Nanobody replacements against a Halomonas phage protein

The target was a phage protein from Halomonas, possibly a single domain of it: MTEKLTIDEAARIAEEAFAPYECKTKEVDDGDLLKVAVDVNGHLVDVNDLHKDIFTDKEVFLSKLELARQRMSDIGADFGEWRTG

The starting binder was a nanobody (VHH): QVQLQESGGGLVQAGGSLRLSCAASGHTSDTSGTGWFRQAPGKEREFVGAIRWKSGITSYADSVKDRFTISRDNAKNTVYLEMNNLKPEDTAVYYCAATVMTFDDGDDFVLKHYWGQGTQVTVSS

Predicted complex (target, then binder):
Amino acid sequence: MTEKLTIDEAARIAEEAFAPYECKTKEVDDGDLLKVAVDVNGHLVDVNDLHKDIFTDKEVFLSKLELARQRMSDIGADFGEWRTG
Amino acid sequence: QVQLQESGGGLVQAGGSLRLSCAASGHTSDTSGTGWFRQAPGKEREFVGAIRWKSGITSYADSVKDRFTISRDNAKNTVYLEMNNLKPEDTAVYYCAATVMTFDDGDDFVLKHYWGQGTQVTVSS
């Protein structure tokens, strides 16, 4: 049985995905929404719409983070290695 | 609030060196980075370099690359700009700035910027 991510696990995964850039996360809506933002060289980039059904599903969540990494790279981010599993 | 205070400026001959300090105080826990900027008389403020607090990764403007080095001392909440092989065109008021990422009342993250008062660097030919 595949375990669902807790919000704390999702937050930690997001922080790792956007290293070395500063990433902040915040639980809102009684844990039903995870807010994620990254400071890319003075530009704030949000990873939106991380509702519970998204961030608890590891494969869907990692896909959203990979798309966000690409968006940040398009504005100049230089990411190191990131391992998903 | 974050307060920033620059020090270490002065007069130096071309080819010389100076080390600037940027001491941070107040609520520094949300600081994402510290940067150095400079403004010469009659010119716009320009980026010099920055350091990211968590990773320590630095970046520099092309005009100062290989001559300037940014470092930090986390125990003192201080960022340094070591300037070597100074040229008259480096003459400017040097400012440090901090970026702070915080969660506001609108349930969104925002970036805030804090600036020091500046320190004068004058490079004579």
């Amino acid at each position: 049985m595949t375990e669902k991510l807790t919000i704390d696990e999702a937050a930690r995964i997001a922080e790792e995905a956007f290293a070395p850039y500063e990433c902040k996360t915040k639980e809102v809506d009684d844990g039903d929404l995870l807010k994620v933002a990254v400071d890319v060289n003075g530009h704030l980039v949000d990873v939106n719409d991380l509702h519970k059904d998204i961030f608890t599903d590891k494969e869907v969540f990692l896909s959203k983070l990979e798309l966000a990494r690409q968006r940040m790279s398009d504005i100049g981010a230089d990411f190191g290695e990131w391992r998903t599993g | 609030q974050v307060q920033l205070q620059e020090s270490g400026g002065g007069l130096v001959q071309a080819g010389g060196s100076l080390r600037l300090s940027c001491a941070a105080s107040g609520h520094t826990s949300d600081t994402s980075g510290t940067g150095w900027f400079r403004q010469a008389p009659g010119k716009e403020r320009e980026f010099v370099g920055a350091i990211r607090w968590k990773s320590g990764i630095t970046s520099y403007a092309d005009s100062v690359k290989d001559r300037f080095t940014i470092s930090r001392d986390n125990a003192k909440n201080t960022v340094y700009l070591e300037m070597n092989n100074l040229k008259p065109e480096d003459t400017a008021v040097y400012y440090c700035a901090a970026t702070v990422m915080t969660f506001d009342d609108g349930d969104d993250f925002v970036l805030k910027h804090y600036w020091g008062q500046g320190t004068q660097v004058t490079v004579s030919s």

The site comprised target strands carrying Lys24, Lys26, Lys35, Ala37, Asp39 and Leu44, edged by loops at Pro20 to Glu22 and Asn41 to Gly42. The binder's CDR3 loop lay across the strands, with CDR1 and CDR2 toward the loop edge. Numbering is sequential along each chain, not an antibody scheme. All structures and binding outcomes here were computed, not measured.

The first candidate changed binder Phe109 to Trp in CDR3, where the phenyl ring had rested on target Lys24, Thr25, Lys26, Lys35, Ala37 and Leu44. The binder bearing Trp109 was predicted to stick better than the starting design. The indole traded Leu44 for Val36, and the residue gained hydrogen bonds to the target backbone at Lys24 and Lys35. A broader ring with a hydrogen-bond donor probably suited these strands. This became the parent sequence, meaning the best so far and the basis for further replacements.

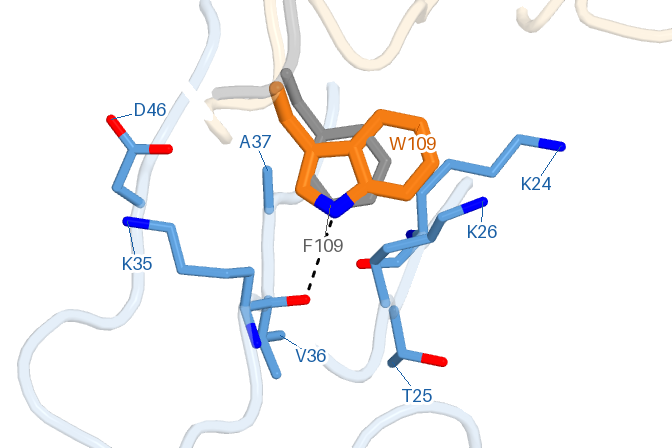
Phe109 to Trp, with the old side chain gray, the new one orange, and target residues including Lys24, Lys35 and Val36 blue. Only one of the repeated predictions is pictured each time, with dashes for its possible hydrogen bonds; the text goes by what most predictions agree on, which may be fewer bonds.

Binder Arg52 to Glu, Met101 to Phe and Asp107 to Ile came together. Arg52 in CDR2 had hydrogen-bonded to target Asn41; in CDR3, Met101 had lain against target Glu22, Lys24 and Ala37 to Asp39, and Asp107 against Val28 and Lys35. They yielded a binder expected to grip less firmly than the parent sequence. Phe101 added target Leu44, but Ile107 only grazed Lys35, and Glu52 lost the Asn41 bond and sat near Asp39, where repulsion may have contributed.

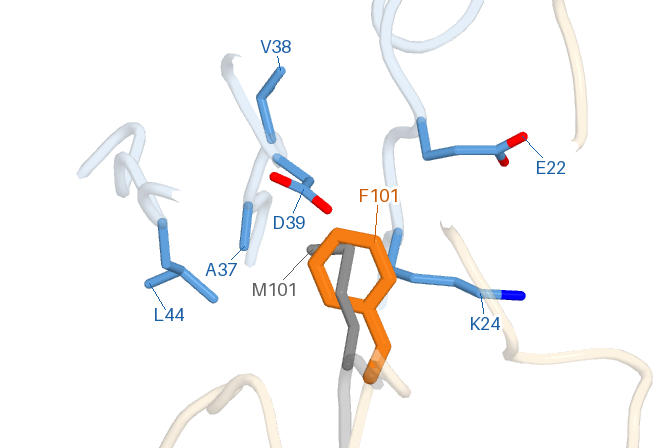
Met101 to Phe among target Glu22, Lys24, Ala37, Asp39 and Leu44.

Binder Ser32 to Asn altered a CDR1 residue that had touched target Glu22 and hydrogen-bonded to Asp39. Against the parent sequence, the prediction read about equivalent, and Ser32 stayed. Asn32 kept the bond, and binder His113 gained one to the backbone of target Gly42. Losses elsewhere, including the salt bridge from binder Asp30 to target Lys24, perhaps offset that gain.

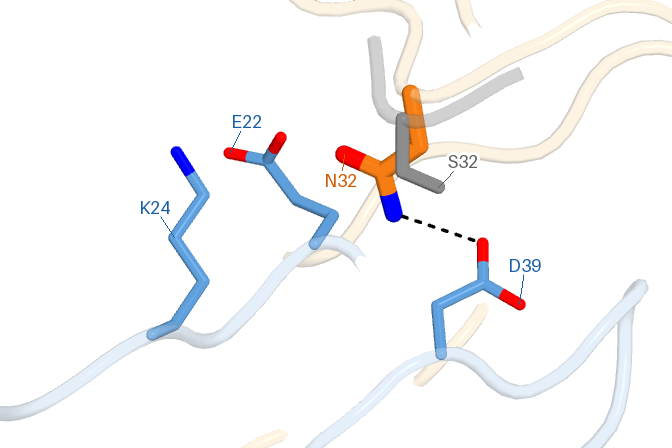
Ser32 to Asn beside target Glu22, Lys24 and Asp39.

The next candidate combined binder Asp30 to Gln, Lys54 to Tyr and Phe103 to Glu. Asp30 in CDR1 and Lys54 in CDR2 had formed salt bridges with target Lys24 and Glu22, respectively, while Phe103 in CDR3 had covered target Lys26, Val28 and Lys35. Modelled target engagement fell far below that of the parent sequence. No reliable bound arrangement emerged, though removing charge pairs along with a hydrophobic ring was a plausible cause.

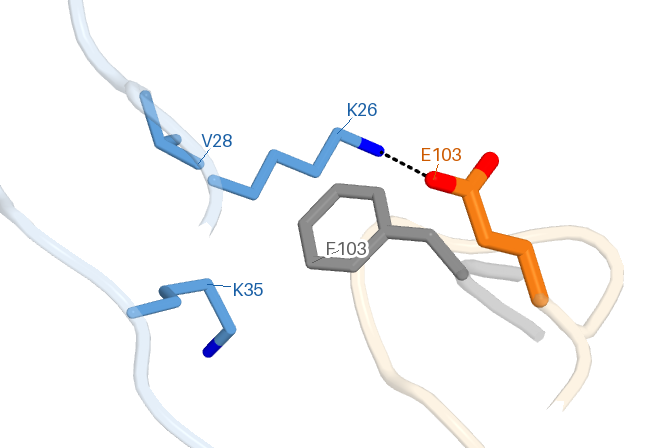
Phe103 to Glu with target Lys26, Val28 and Lys35.

Binder Asp30 to Gly, Lys54 to Ile and Leu111 to Ile altered the same charged pair and a CDR3 leucine seated on target Asp39, Gly42, His43 and Leu44. The set was notable for greatly impairing predicted binding. The binder could not be placed with confidence. Lost salt bridges were again suspects, but so was the differently branched side chain at 111.

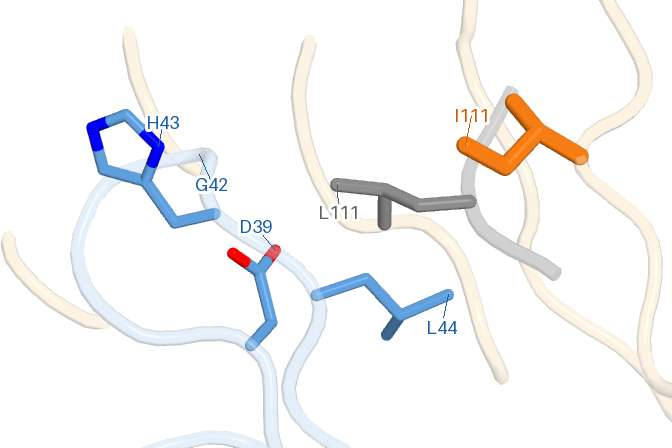
Leu111 to Ile with target Asp39, Gly42, His43 and Leu44.

Binder Ser55 to Thr, Phe103 to His and Trp109 to Met followed. Ser55 in CDR2 had only brushed target Pro20, whereas the aromatic residues had covered the strands around target Lys26 and Lys35. This binder was predicted to stick far worse than the parent sequence. Its contacts were uncertain, but flexible methionine seemed a poor substitute for the flat, hydrogen-bonding indole.

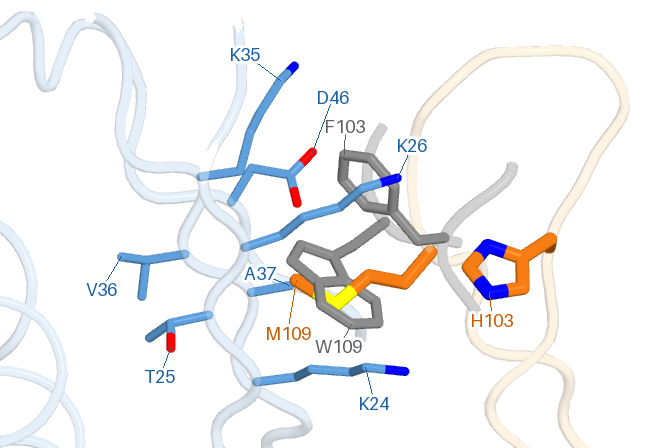
Trp109 to Met and Phe103 to His near target Lys24, Lys26, Lys35 and Ala37.

Another candidate carried binder Ser55 to Glu, Thr99 to Val and Phe103 to Ile. Thr99 in CDR3 had hydrogen-bonded to target Asp39, with Ser55 beside target Pro20 and Phe103 on the Val28 patch. The result was a far weaker computed grip than the parent sequence had. No dependable pose was found; valine's lack of a hydroxyl, or the added negative charge, might have mattered.

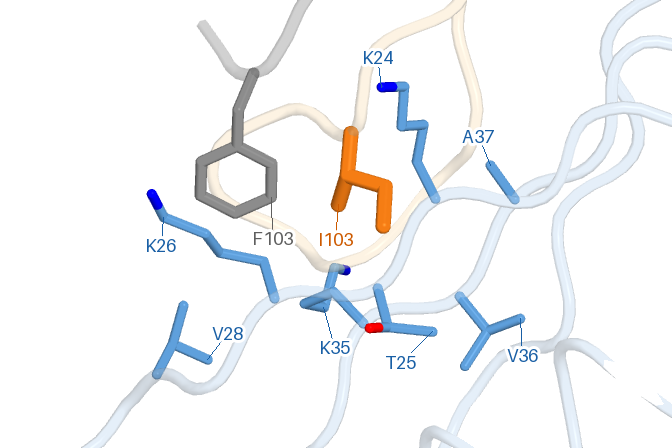
Phe103 to Ile, laid onto the parent sequence's pose, with target Lys26, Val28 and Lys35.

Binder Met101 to Ile and Phe103 to Leu changed the residues lying over target Ala37 and Val28, respectively. Against the parent sequence, the prediction read worse. The binder shifted, leaving Ile101 on target Lys24 and Leu44 and Leu103 on Lys26 and Lys35, while binder Ser32 lost its bond to target Asp39. Isoleucine branches close to the backbone and may have fitted poorly, although neither replacement was isolated.

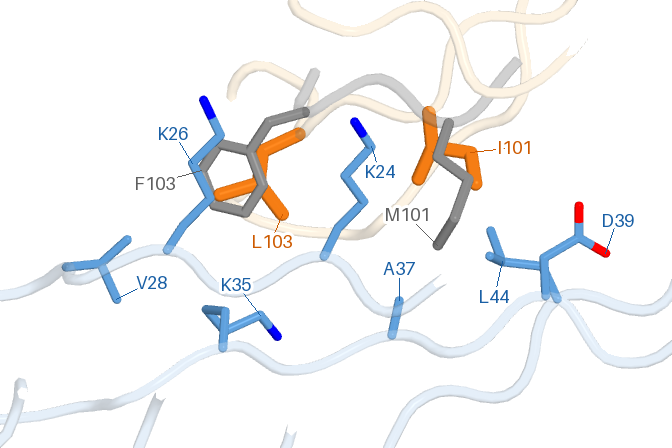
Met101 to Ile and Phe103 to Leu with target Lys24, Lys26, Lys35 and Leu44.

Binder Arg52 to Phe and Leu111 to Trp replaced the partners of target Asn41 and of the stretch from Gly42 to Leu44. Predicted engagement was sharply reduced relative to the parent sequence. Without a trustworthy structure, a lost hydrogen bond at 52 and crowding at 111 remained conjectures.

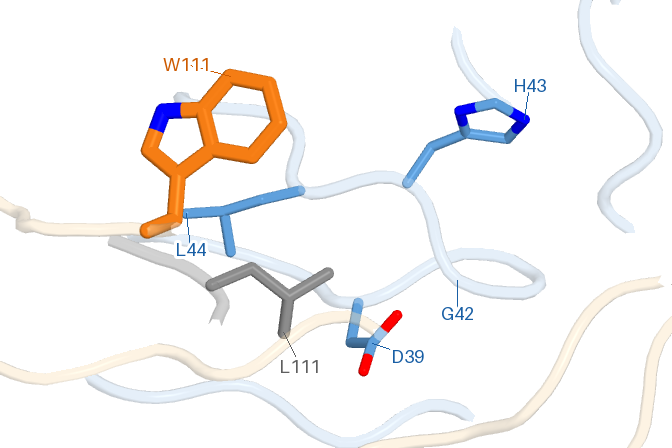
Leu111 to Trp with target Asp39, Gly42, His43 and Leu44.

Binder Phe103 to Asn and Asp107 to Asn changed residues that had both contacted target Val28 and Lys35. The pair merited a note because it severely impaired computed binding. The bound geometry was unresolved, but less hydrophobic surface and less negative charge would plausibly suit this valine and its neighboring lysines poorly.

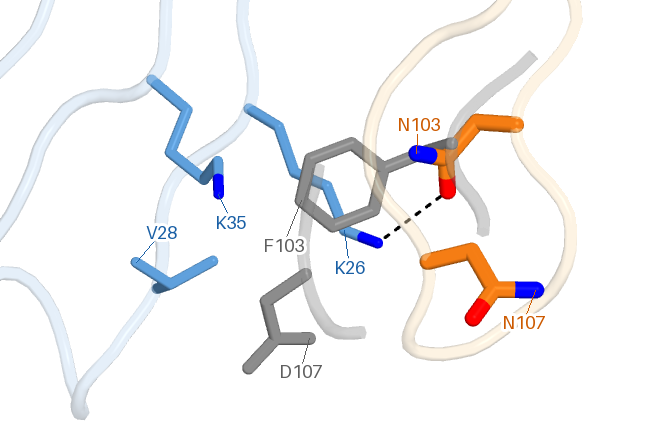
Phe103 to Asn and Asp107 to Asn with target Lys26, Val28 and Lys35.

Binder Thr99 to Asn, made alone, replaced a hydrogen-bond partner of target Asp39. The binder bearing it was expected to stick about as well as the parent sequence, which was retained. Asn99 merely skimmed target Asp39 and Gly42, suggesting that the threonine's bond was dispensable.

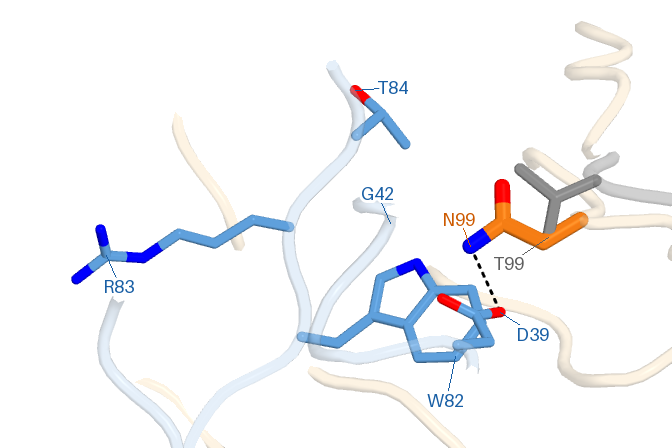
Thr99 to Asn with target residues including Asp39 and Gly42.

Binder Gly33 to Thr added a side chain at a CDR1 position with no consistent target contact. It yielded a predicted grip about as firm as that of the parent sequence and was not kept. Thr33 lightly touched target Glu22 and Asp39. Binder Arg52 gained contacts around target Pro20, possibly balancing losses at binder Asp30, Ser32 and Met101.

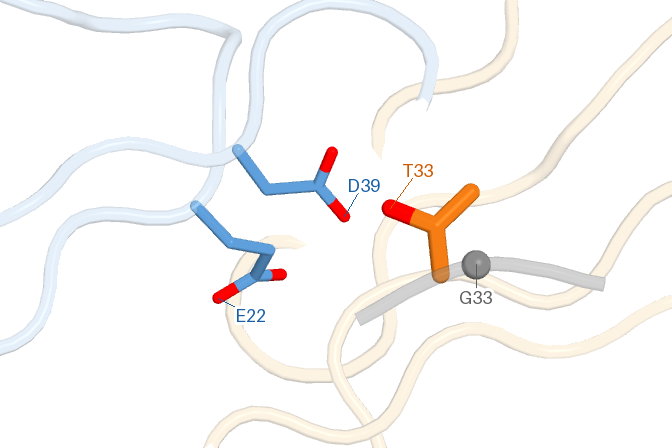
Gly33 to Thr beside target Glu22 and Asp39.

Binder Thr99 to Phe and Met101 to Leu were paired next. Both old residues had met target Asp39, with Met101 also reaching Glu22, Lys24, Ala37 and Val38. Against the parent sequence, the prediction read better, and both were carried forward. Phe99 lay on target Asp39, Asn41 and Gly42, and Leu101 on Lys24 and Asp39. Binder framework Phe47 reached target Asn41, while binder Arg52 and His113 hydrogen-bonded to target Tyr21 and the Gly42 backbone, respectively. Fuller coverage of the loops probably outweighed the loss of binder Asp30's salt bridge.

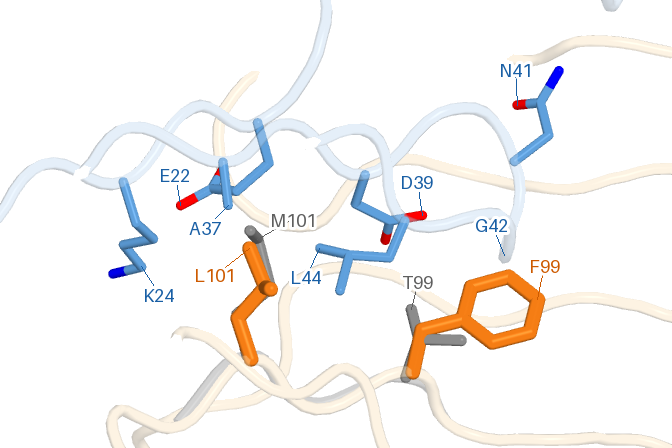
Met101 to Leu and Thr99 to Phe with target Lys24, Asp39, Asn41 and Gly42.

Binder Phe99 to Ile, Leu101 to Ile and Phe103 to Leu altered a row of contacts running from target Asn41 past Lys24 to Val28. Modelled engagement was greatly reduced relative to the new parent sequence. No credible pose remained to explain it, although isoleucine at 101 had again accompanied a loss.

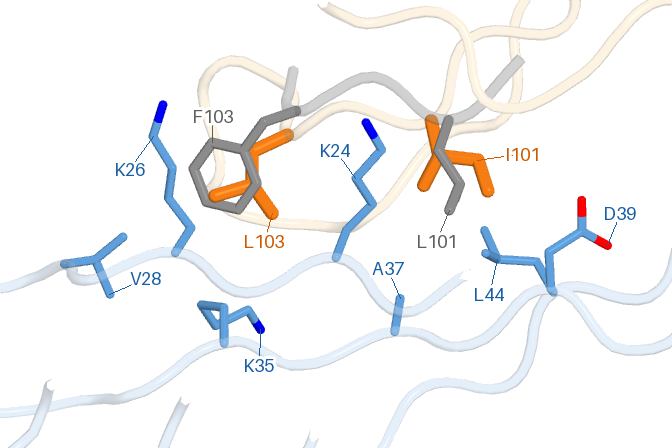
Leu101 to Ile and Phe103 to Leu with target Lys24, Lys26, Val28 and Asp39.

Binder Gly33 to Thr, Thr34 to Val and Phe103 to Leu were then combined. Gly33 had grazed target Asp39, its CDR1 neighbor Thr34 had made no lasting contact, and Phe103 had covered target Lys26, Val28 and Lys35. The set was notable for improving predicted binding, and it became the parent sequence. Thr33 hydrogen-bonded to target Asp39, Val34 stayed off the interface, and Leu103 kept only Lys26. Binder Leu101 gained target Ala37, and binder Asp107 no longer sat near the like charge of target Asp29. The new bond may have helped, but Thr33 alone had been neutral in an earlier background, so the credit belonged to the combination.

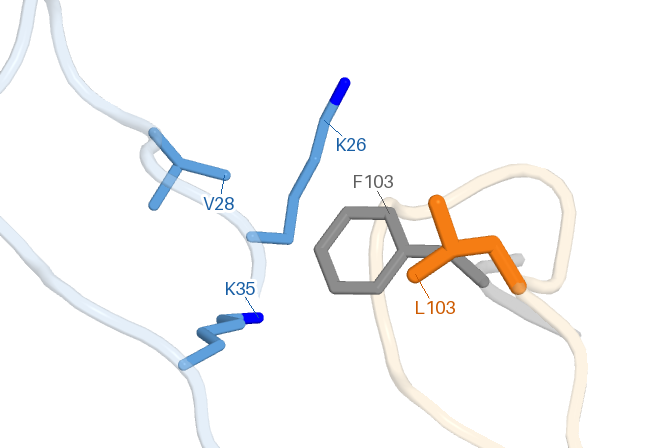
Phe103 to Leu with target Lys26, Val28 and Lys35.

Binder Ser32 to Asn and Ile57 to Arg changed a partner of target Glu22 and Asp39 and a CDR2 residue resting on target Pro20. The binder bearing them was predicted to stick worse than the parent sequence, and they were dropped. Arg57 still touched Pro20, but Asn32 made no bond to Asp39, and binder Lys54 lost its salt bridge to target Glu22. Those polar losses were a likely cause.

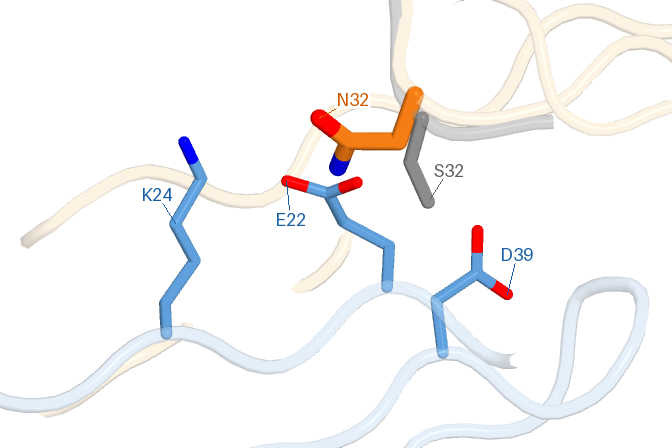
Ser32 to Asn near target Glu22, Lys24 and Asp39.

The best design overall carried Gly33 to Thr, Thr34 to Val, Thr99 to Phe, Met101 to Leu, Phe103 to Leu and Phe109 to Trp. It was predicted to bind far better than the start, with moderate confidence in the modelled interface.

Its sequence was: QVQLQESGGGLVQAGGSLRLSCAASGHTSDTSTVGWFRQAPGKEREFVGAIRWKSGITSYADSVKDRFTISRDNAKNTVYLEMNNLKPEDTAVYYCAAFVLTLDDGDDWVLKHYWGQGTQVTVSS

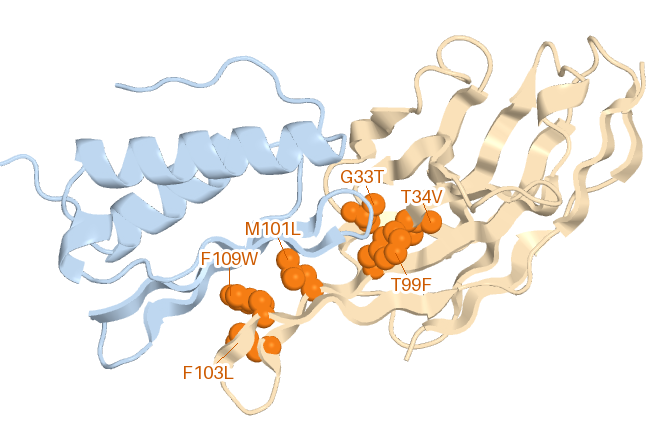
The whole final complex, with the target pale blue, the binder pale orange and side chains differing from the start as orange spheres.

The predictions favored a binder that laid hydrophobic CDR3 side chains across the target's strands and adjoining loop. Trp109 was the only replacement shown to help on its own; Phe99 and Leu101 helped as a pair, and Leu111 was best retained. Position 103 accepted Phe or, in suitable company, Leu. Around this core, the favored binder offered polar partners: small hydroxyl side chains at 32 and 33 for target Asp39, Arg52 for target Asn41, Lys54 for target Glu22, and Asp107 and Asp108 beside target Lys35. The predictions disfavored candidates with Ile at 101, Ile or polar residues at 103, Met at 109, or no positive charge at 52 or 54, though each of those warnings came from replacements made in combination.